Nanobody variants against a Halomonas phage protein

The starting design is a 125-residue nanobody that lays its CDR3 loop across the strands of a phage protein from Halomonas. All structures and binding outcomes here are computed predictions, with nothing measured in the laboratory.

Target: MTEKLTIDEAARIAEEAFAPYECKTKEVDDGDLLKVAVDVNGHLVDVNDLHKDIFTDKEVFLSKLELARQRMSDIGADFGEWRTG

Starting design: QVQLQESGGGLVQAGGSLRLSCAASGHTSDTSGTGWFRQAPGKEREFVGAIRWKSGITSYADSVKDRFTISRDNAKNTVYLEMNNLKPEDTAVYYCAATVMTFDDGDDFVLKHYWGQGTQVTVSS

Predicted starting complex, target first:
């Protein structure tokens, strides 16, 4: 049985995905929404719409983070290695 | 609030060196980075370099690359700009700035910027 991510696990995964850039996360809506933002060289980039059904599903969540990494790279981010599993 | 205070400026001959300090105080826990900027008389403020607090990764403007080095001392909440092989065109008021990422009342993250008062660097030919 595949375990669902807790919000704390999702937050930690997001922080790792956007290293070395500063990433902040915040639980809102009684844990039903995870807010994620990254400071890319003075530009704030949000990873939106991380509702519970998204961030608890590891494969869907990692896909959203990979798309966000690409968006940040398009504005100049230089990411190191990131391992998903 | 974050307060920033620059020090270490002065007069130096071309080819010389100076080390600037940027001491941070107040609520520094949300600081994402510290940067150095400079403004010469009659010119716009320009980026010099920055350091990211968590990773320590630095970046520099092309005009100062290989001559300037940014470092930090986390125990003192201080960022340094070591300037070597100074040229008259480096003459400017040097400012440090901090970026702070915080969660506001609108349930969104925002970036805030804090600036020091500046320190004068004058490079004579």
């Amino acid at each position: 049985m595949t375990e669902k991510l807790t919000i704390d696990e999702a937050a930690r995964i997001a922080e790792e995905a956007f290293a070395p850039y500063e990433c902040k996360t915040k639980e809102v809506d009684d844990g039903d929404l995870l807010k994620v933002a990254v400071d890319v060289n003075g530009h704030l980039v949000d990873v939106n719409d991380l509702h519970k059904d998204i961030f608890t599903d590891k494969e869907v969540f990692l896909s959203k983070l990979e798309l966000a990494r690409q968006r940040m790279s398009d504005i100049g981010a230089d990411f190191g290695e990131w391992r998903t599993g | 609030q974050v307060q920033l205070q620059e020090s270490g400026g002065g007069l130096v001959q071309a080819g010389g060196s100076l080390r600037l300090s940027c001491a941070a105080s107040g609520h520094t826990s949300d600081t994402s980075g510290t940067g150095w900027f400079r403004q010469a008389p009659g010119k716009e403020r320009e980026f010099v370099g920055a350091i990211r607090w968590k990773s320590g990764i630095t970046s520099y403007a092309d005009s100062v690359k290989d001559r300037f080095t940014i470092s930090r001392d986390n125990a003192k909440n201080t960022v340094y700009l070591e300037m070597n092989n100074l040229k008259p065109e480096d003459t400017a008021v040097y400012y440090c700035a901090a970026t702070v990422m915080t969660f506001d009342d609108g349930d969104d993250f925002v970036l805030k910027h804090y600036w020091g008062q500046g320190t004068q660097v004058t490079v004579s030919s």

Numbering is sequential along each chain, not by an antibody scheme. The binder's Met101, Phe103, Phe109 and Leu111 cover a patch that includes target Lys24, Lys26, Lys35, Ala37 and Leu44. CDR1 reaches target Glu22, Lys24 and Asp39, while CDR2 meets the target loops at Pro20 and Asn41. Each variant mutates the best design so far and is compared with it. Mutations are dropped unless said to be kept.

1. What does S32G/S55K do, given that binder Ser32 hydrogen-bonds to target Asp39 and binder Ser55 rests on target Pro20? Prediction: Affinity is expected to fall sharply, and no reliable pose emerges. Losing the serine hydroxyl at target Asp39 may contribute.

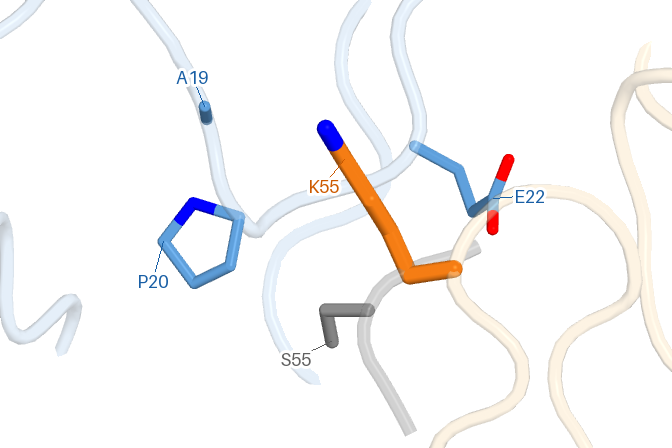
S55K near target Pro20 and Glu22, with the old side chain gray, the new one orange and target residues blue. Only one of the repeated predictions is pictured each time, with dashes for its possible hydrogen bonds; the text goes by what most predictions agree on, which may be fewer bonds.

2. How does I57G/M101L fare, where the isoleucine touches target Pro20 and the methionine spans target Glu22, Lys24, Ala37, Asp39 and Leu44? Prediction: The modelled interface improves, and both mutations are kept. Binder Gly57 makes no lasting contact, while binder Leu101 lies against target Lys24 and Ala37, its backbone hydrogen-bonding to that lysine. Binder Thr99 and His113 gain hydrogen bonds to target Asp39 and the Gly42 backbone, respectively, suggesting that CDR3 settles better.

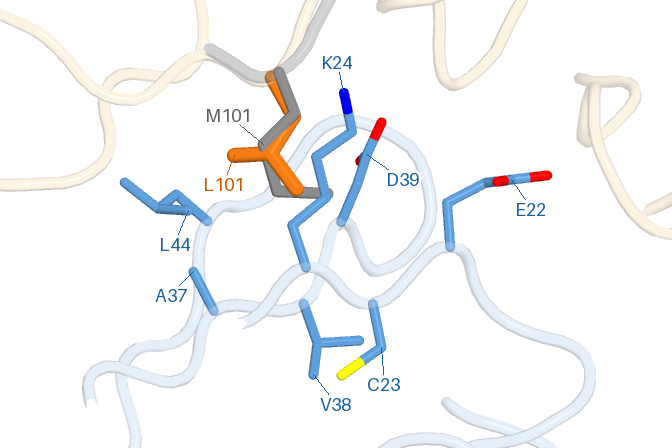
M101L among target Lys24, Ala37 and Asp39.

3. What about S59K/L111F, where the serine grazes target Asn41 and the leucine nestles against target Asp39, Gly42, His43 and Leu44? Prediction: The modelled interface deteriorates greatly, leaving the binder's placement uncertain. A rigid ring may fit poorly in the leucine's place.

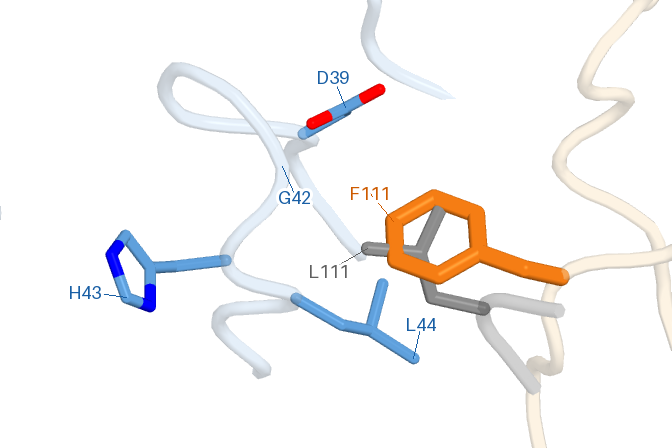
L111F beside target Gly42, His43 and Leu44.

4. What follows from S29K/D30R/K54T/F109Q? Binder Ser29 has no regular partner, the aspartate pairs with target Lys24, the lysine touches target Glu22, and the phenylalanine covers the target strands around Lys26 and Lys35. Prediction: A large decrease in predicted affinity follows, with no dependable pose. Reversing a charge beside a lysine and removing the ring are both plausible causes.

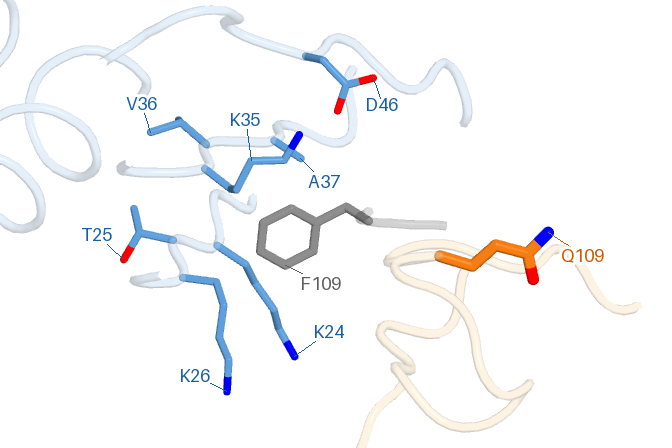
F109Q overlaid on the earlier pose, near target Lys24, Lys26 and Lys35.

5. What does T99K/L101I/F103L/D108N change? The original residues meet, in order, target Asp39; Lys24 and Ala37; Lys26, Val28 and Lys35; and Lys35 through a salt bridge. Prediction: The set is expected to reduce affinity. Binder Lys99 forms a salt bridge with target Asp39, and binder Ile101 touches target Glu22, Lys24 and Leu44. Losses probably outweigh this: binder Leu103 retains only target Lys26, the bridge to target Lys35 goes, and binder His113 loses its hydrogen bond.

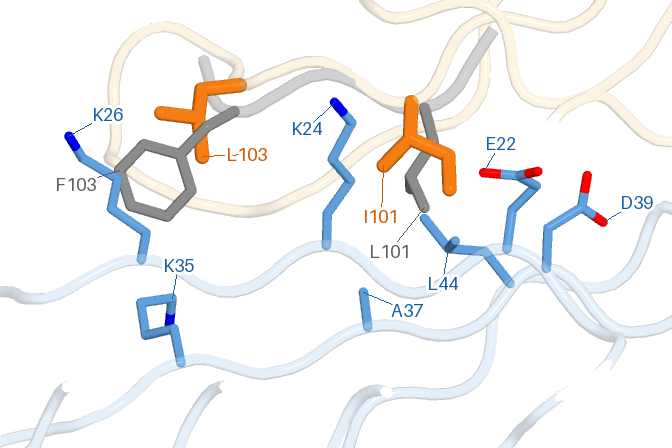
L101I/F103L near target Lys24, Lys26 and Leu44.

6. And L101N/F109Y, replacing two residues that both lie against target Lys24 and Ala37? Prediction: The modelled interface deteriorates severely, and no pose is convincing. Both mutations add polar groups, which may be costly to bury.

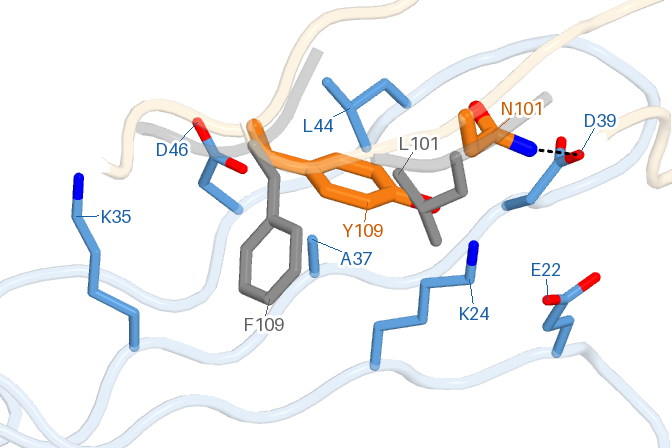
L101N/F109Y near target Lys24, Lys35 and Ala37.

7. What happens with G33T/G57R/T99F/F109W? Binder Gly33 skims target Asp39, binder Gly57 is unengaged, the threonine hydrogen-bonds to target Asp39, and the phenylalanine spans two target strands. Prediction: The modelled interface improves, and all four are kept. Binder Thr33 now bonds to target Asp39, the arginine rests on target Pro20, and binder Phe99 covers target Asn41 and Gly42. Binder Trp109 preserves the strand packing and adds a hydrogen bond to the backbone of target Lys35. Together these seem to outweigh the backbone bond that binder Leu101 loses.

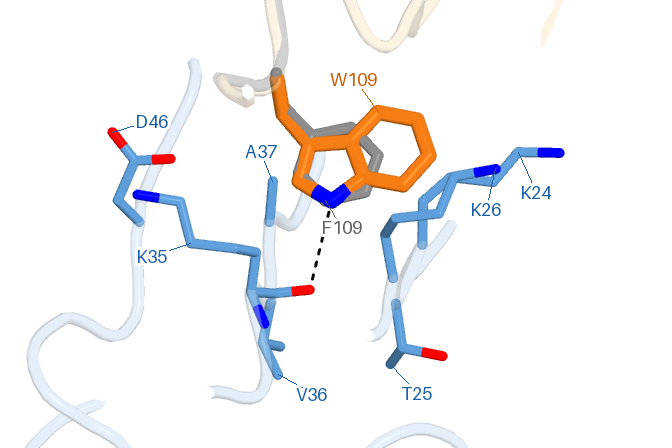
F109W against target Lys24, Lys26, Lys35 and Ala37.

8. How does S59V/F103Y compare, with the serine brushing target Asn41 and the phenylalanine on target Lys26, Val28 and Lys35? Prediction: This pair is expected to reduce affinity. The valine reaches target Pro20, but the tyrosine misses target Val28. Binder Arg52 also loses its bond to target Asn41, and binder Asp108 approaches target Asp46, probably adding repulsion.

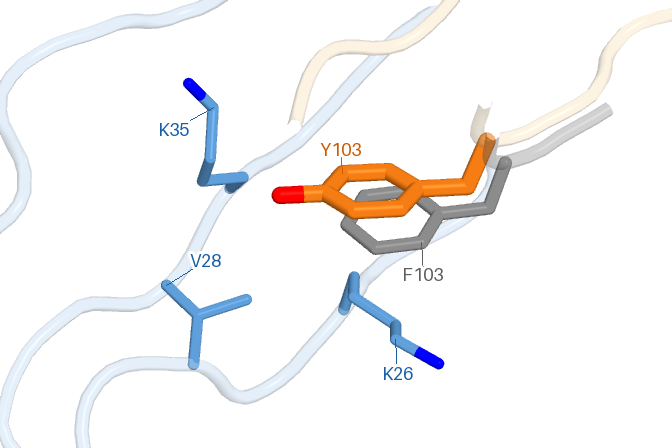
F103Y beside target Lys26, Val28 and Lys35.

9. What comes of D108Y/L111Y, where the aspartate pairs with target Lys35 and the leucine sits by target Gly42 and Leu44? Prediction: There is a steep decrease in predicted affinity. Binder Tyr111 adds hydrogen bonds to target Asp39 and the Gly42 and His43 backbone, but binder Tyr108 finds no steady partner. Target Lys35 loses both its salt bridge and its bond to binder Trp109, which may matter more.

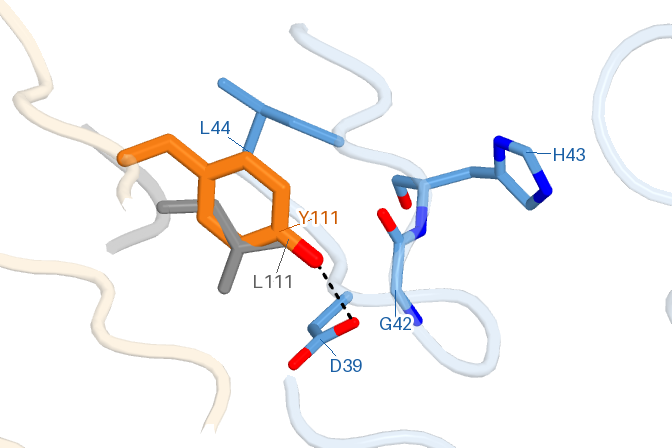
L111Y beside target Asp39, Gly42 and His43.

10. What of L101E/L111V, with the first leucine on target Lys24 and Asp39 and the second by target Gly42 and Leu44? Prediction: The modelled interface deteriorates drastically, with no trustworthy placement. Glutamate may repel target Asp39, and valine may be too short.

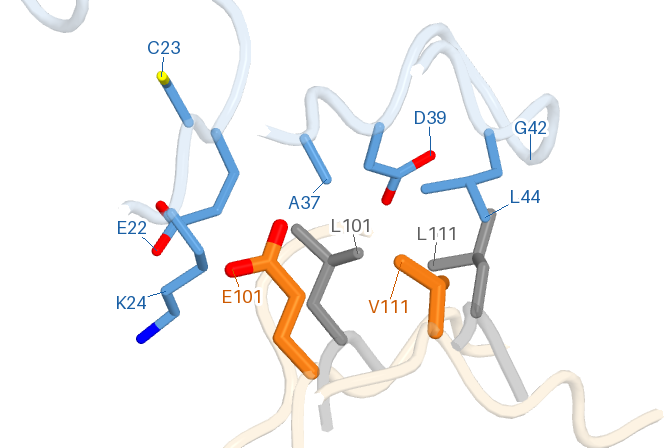
L101E/L111V overlaid on the earlier pose, near target Lys24, Asp39 and Leu44.

11. How does T31V/R57L/F99Y/F103L turn out? The threonine has no stable contact, the arginine touches target Pro20, and the phenylalanines lie by target Asn41 and Val28, respectively. Prediction: It is expected to reduce affinity greatly, and the pose is unresolved. Leucine at binder position 103 may again cover too little, though the cause is not isolated.

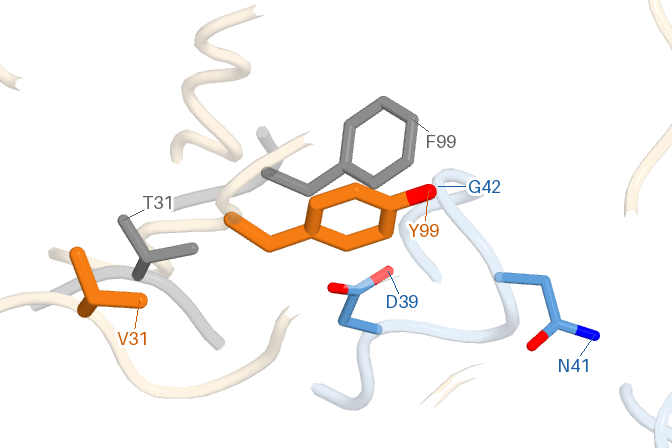
T31V/F99Y with target Asp39, Asn41 and Gly42.

12. What does R52S/W109E/V110N/L111I bring? The arginine hydrogen-bonds to target Asn41, the tryptophan covers the strands, and the valine grazes target Leu44, which the leucine packs against. Prediction: It brings a large decrease in predicted affinity and no credible pose. Even among target lysines, a negative charge probably cannot replace a broad ring.

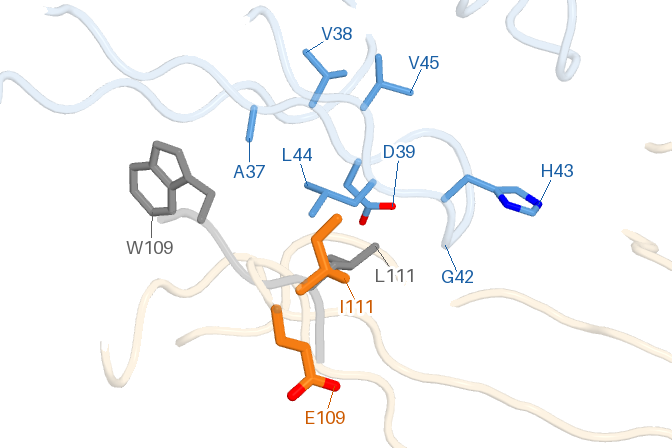
W109E/L111I overlaid on the earlier pose, near target Ala37, Asp39 and Leu44.

13. What about T34V/D105S, at two positions without steady target contact? Prediction: The modelled interface improves, and both are kept. Neither new residue engages the target, but binder Lys54 gains a salt bridge to target Glu22 while nearing the like-charged target Lys24. The effect may be indirect, as the contacts do not clearly explain it.

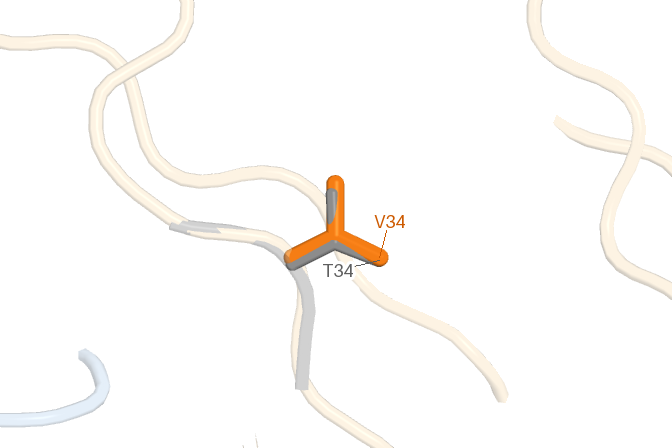
T34V, with no target residue close enough to draw.

14. How does T33L/S55T do, where the threonine hydrogen-bonds to target Asp39 and the serine just reaches target Pro20? Prediction: The pair is expected to reduce affinity sharply, and the binder cannot be placed reliably. Leucine's side chain cannot hydrogen-bond to the aspartate, a likely cost.

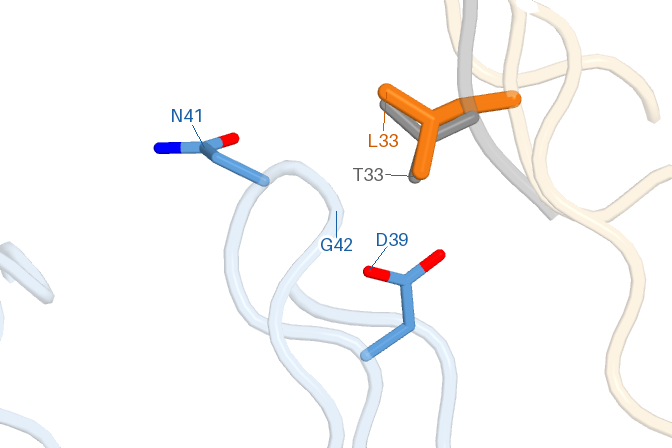
T33L near target Asp39, Asn41 and Gly42.

15. And F99Y/D108L, with the ring on target Asn41 and Gly42 and the aspartate paired with target Lys35? Prediction: The modelled interface deteriorates greatly. Tyrosine keeps the ring's contacts, whereas leucine only brushes the lysine. The lost salt bridge is a likely cause, alongside reduced packing on target Asp39.

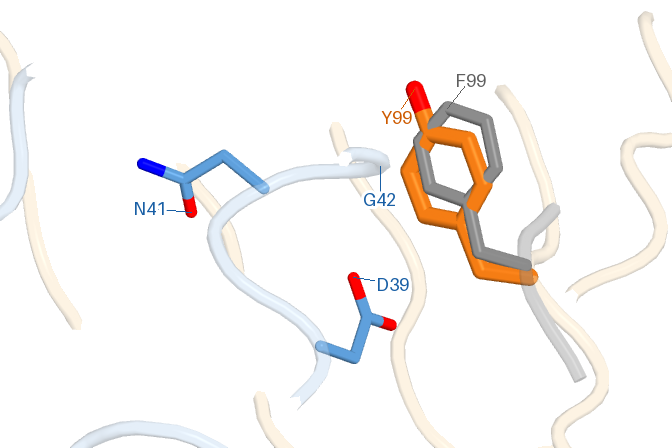
F99Y beside target Asp39, Asn41 and Gly42.

16. What results from F103T/L111R, replacing residues that cover target Val28 and Leu44, respectively? Prediction: The result is a steep decrease in predicted affinity, without a settled pose. Polar side chains probably suit these hydrophobic spots poorly.

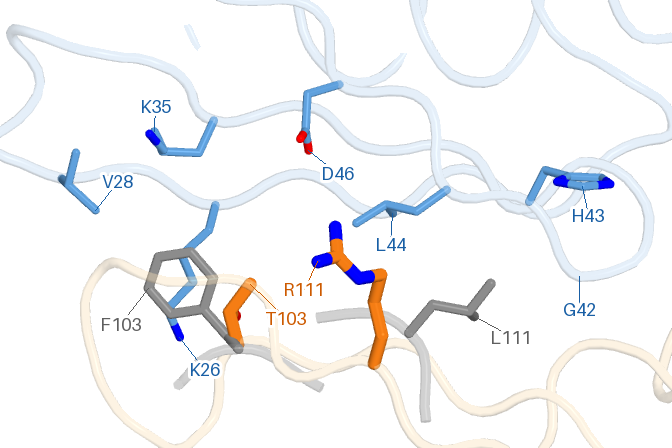
F103T/L111R overlaid on the earlier pose, near target Val28, Lys35 and Leu44.

17. How does S59Y/L101M/D107A/V110I fare? The serine and valine graze target Asn41 and Leu44, respectively, and the leucine meets target Lys24 and Asp39. The aspartate touches target Val28, lies near target Asp29 and bonds through its backbone to target Lys35. Prediction: The modelled interface deteriorates severely. Methionine spreads onto target Glu22, Ala37 and Val38, tyrosine and isoleucine stay marginal, and alanine only skims target Lys35. The contacts lost at binder position 107 may outweigh the wider packing.

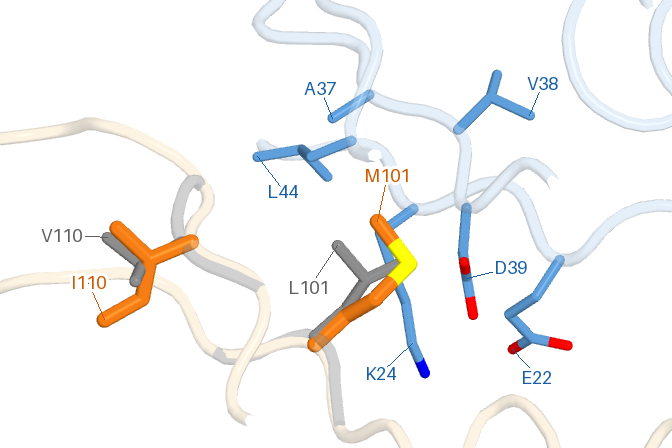
L101M/V110I near target Lys24, Ala37 and Leu44.

18. What does F99L/L101Y do, with the phenylalanine on target Asn41 and Gly42 and the leucine on target Lys24 and Asp39? Prediction: It is expected to reduce affinity greatly, and no clear pose emerges. Tyrosine may crowd its site, while leucine may cover the target loop less well.

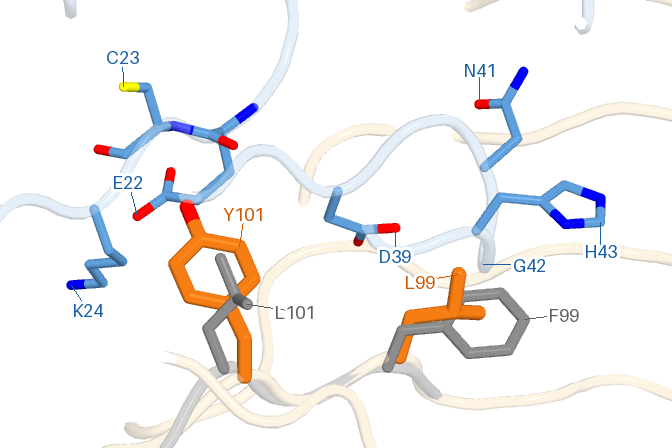
F99L/L101Y overlaid on the earlier pose, near target Lys24, Asp39 and Asn41.

The best design overall is variant 13, which carries G33T/T34V/I57R/T99F/M101L/D105S/F109W relative to the start. Its interface is modelled with confidence, and its predicted affinity is far higher.

Final design: QVQLQESGGGLVQAGGSLRLSCAASGHTSDTSTVGWFRQAPGKEREFVGAIRWKSGRTSYADSVKDRFTISRDNAKNTVYLEMNNLKPEDTAVYYCAAFVLTFDSGDDWVLKHYWGQGTQVTVSS

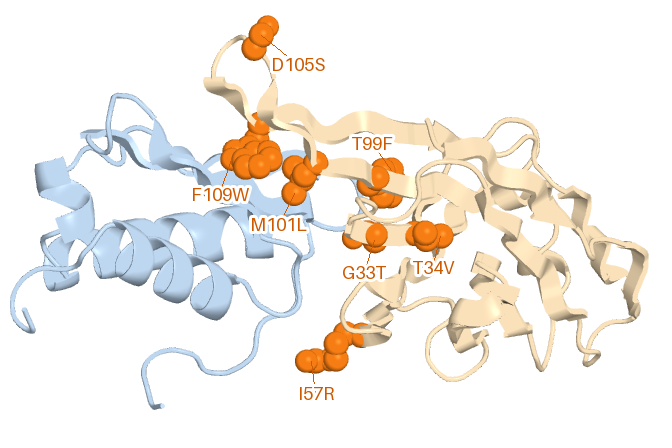
The final complex, with the target pale blue, the binder pale orange and side chains that differ from the start as orange spheres.

What does this target want from a binder? The predictions favor a hydrophobic CDR3 face over its strands: binder Leu101, Phe103 and Leu111, with a large ring such as Trp109. Lysines have long nonpolar stems, which may explain why rings suit this charged surface. The target's loops are met by binder Phe99, Arg52 and Arg57. Favored polar anchors are binder Ser32 and Thr33 at target Asp39, binder Asp108 at target Lys35, and binder Lys54 at target Glu22.

The predictions disfavor variants that remove those small hydroxyls or the charge at binder position 108, trade the ring at 109 for a nonaromatic polar residue, put polar groups at 101, or replace binder Phe103 or Leu111, even conservatively. Because every variant combines mutations, these preferences are inferred from combinations, and none is established alone.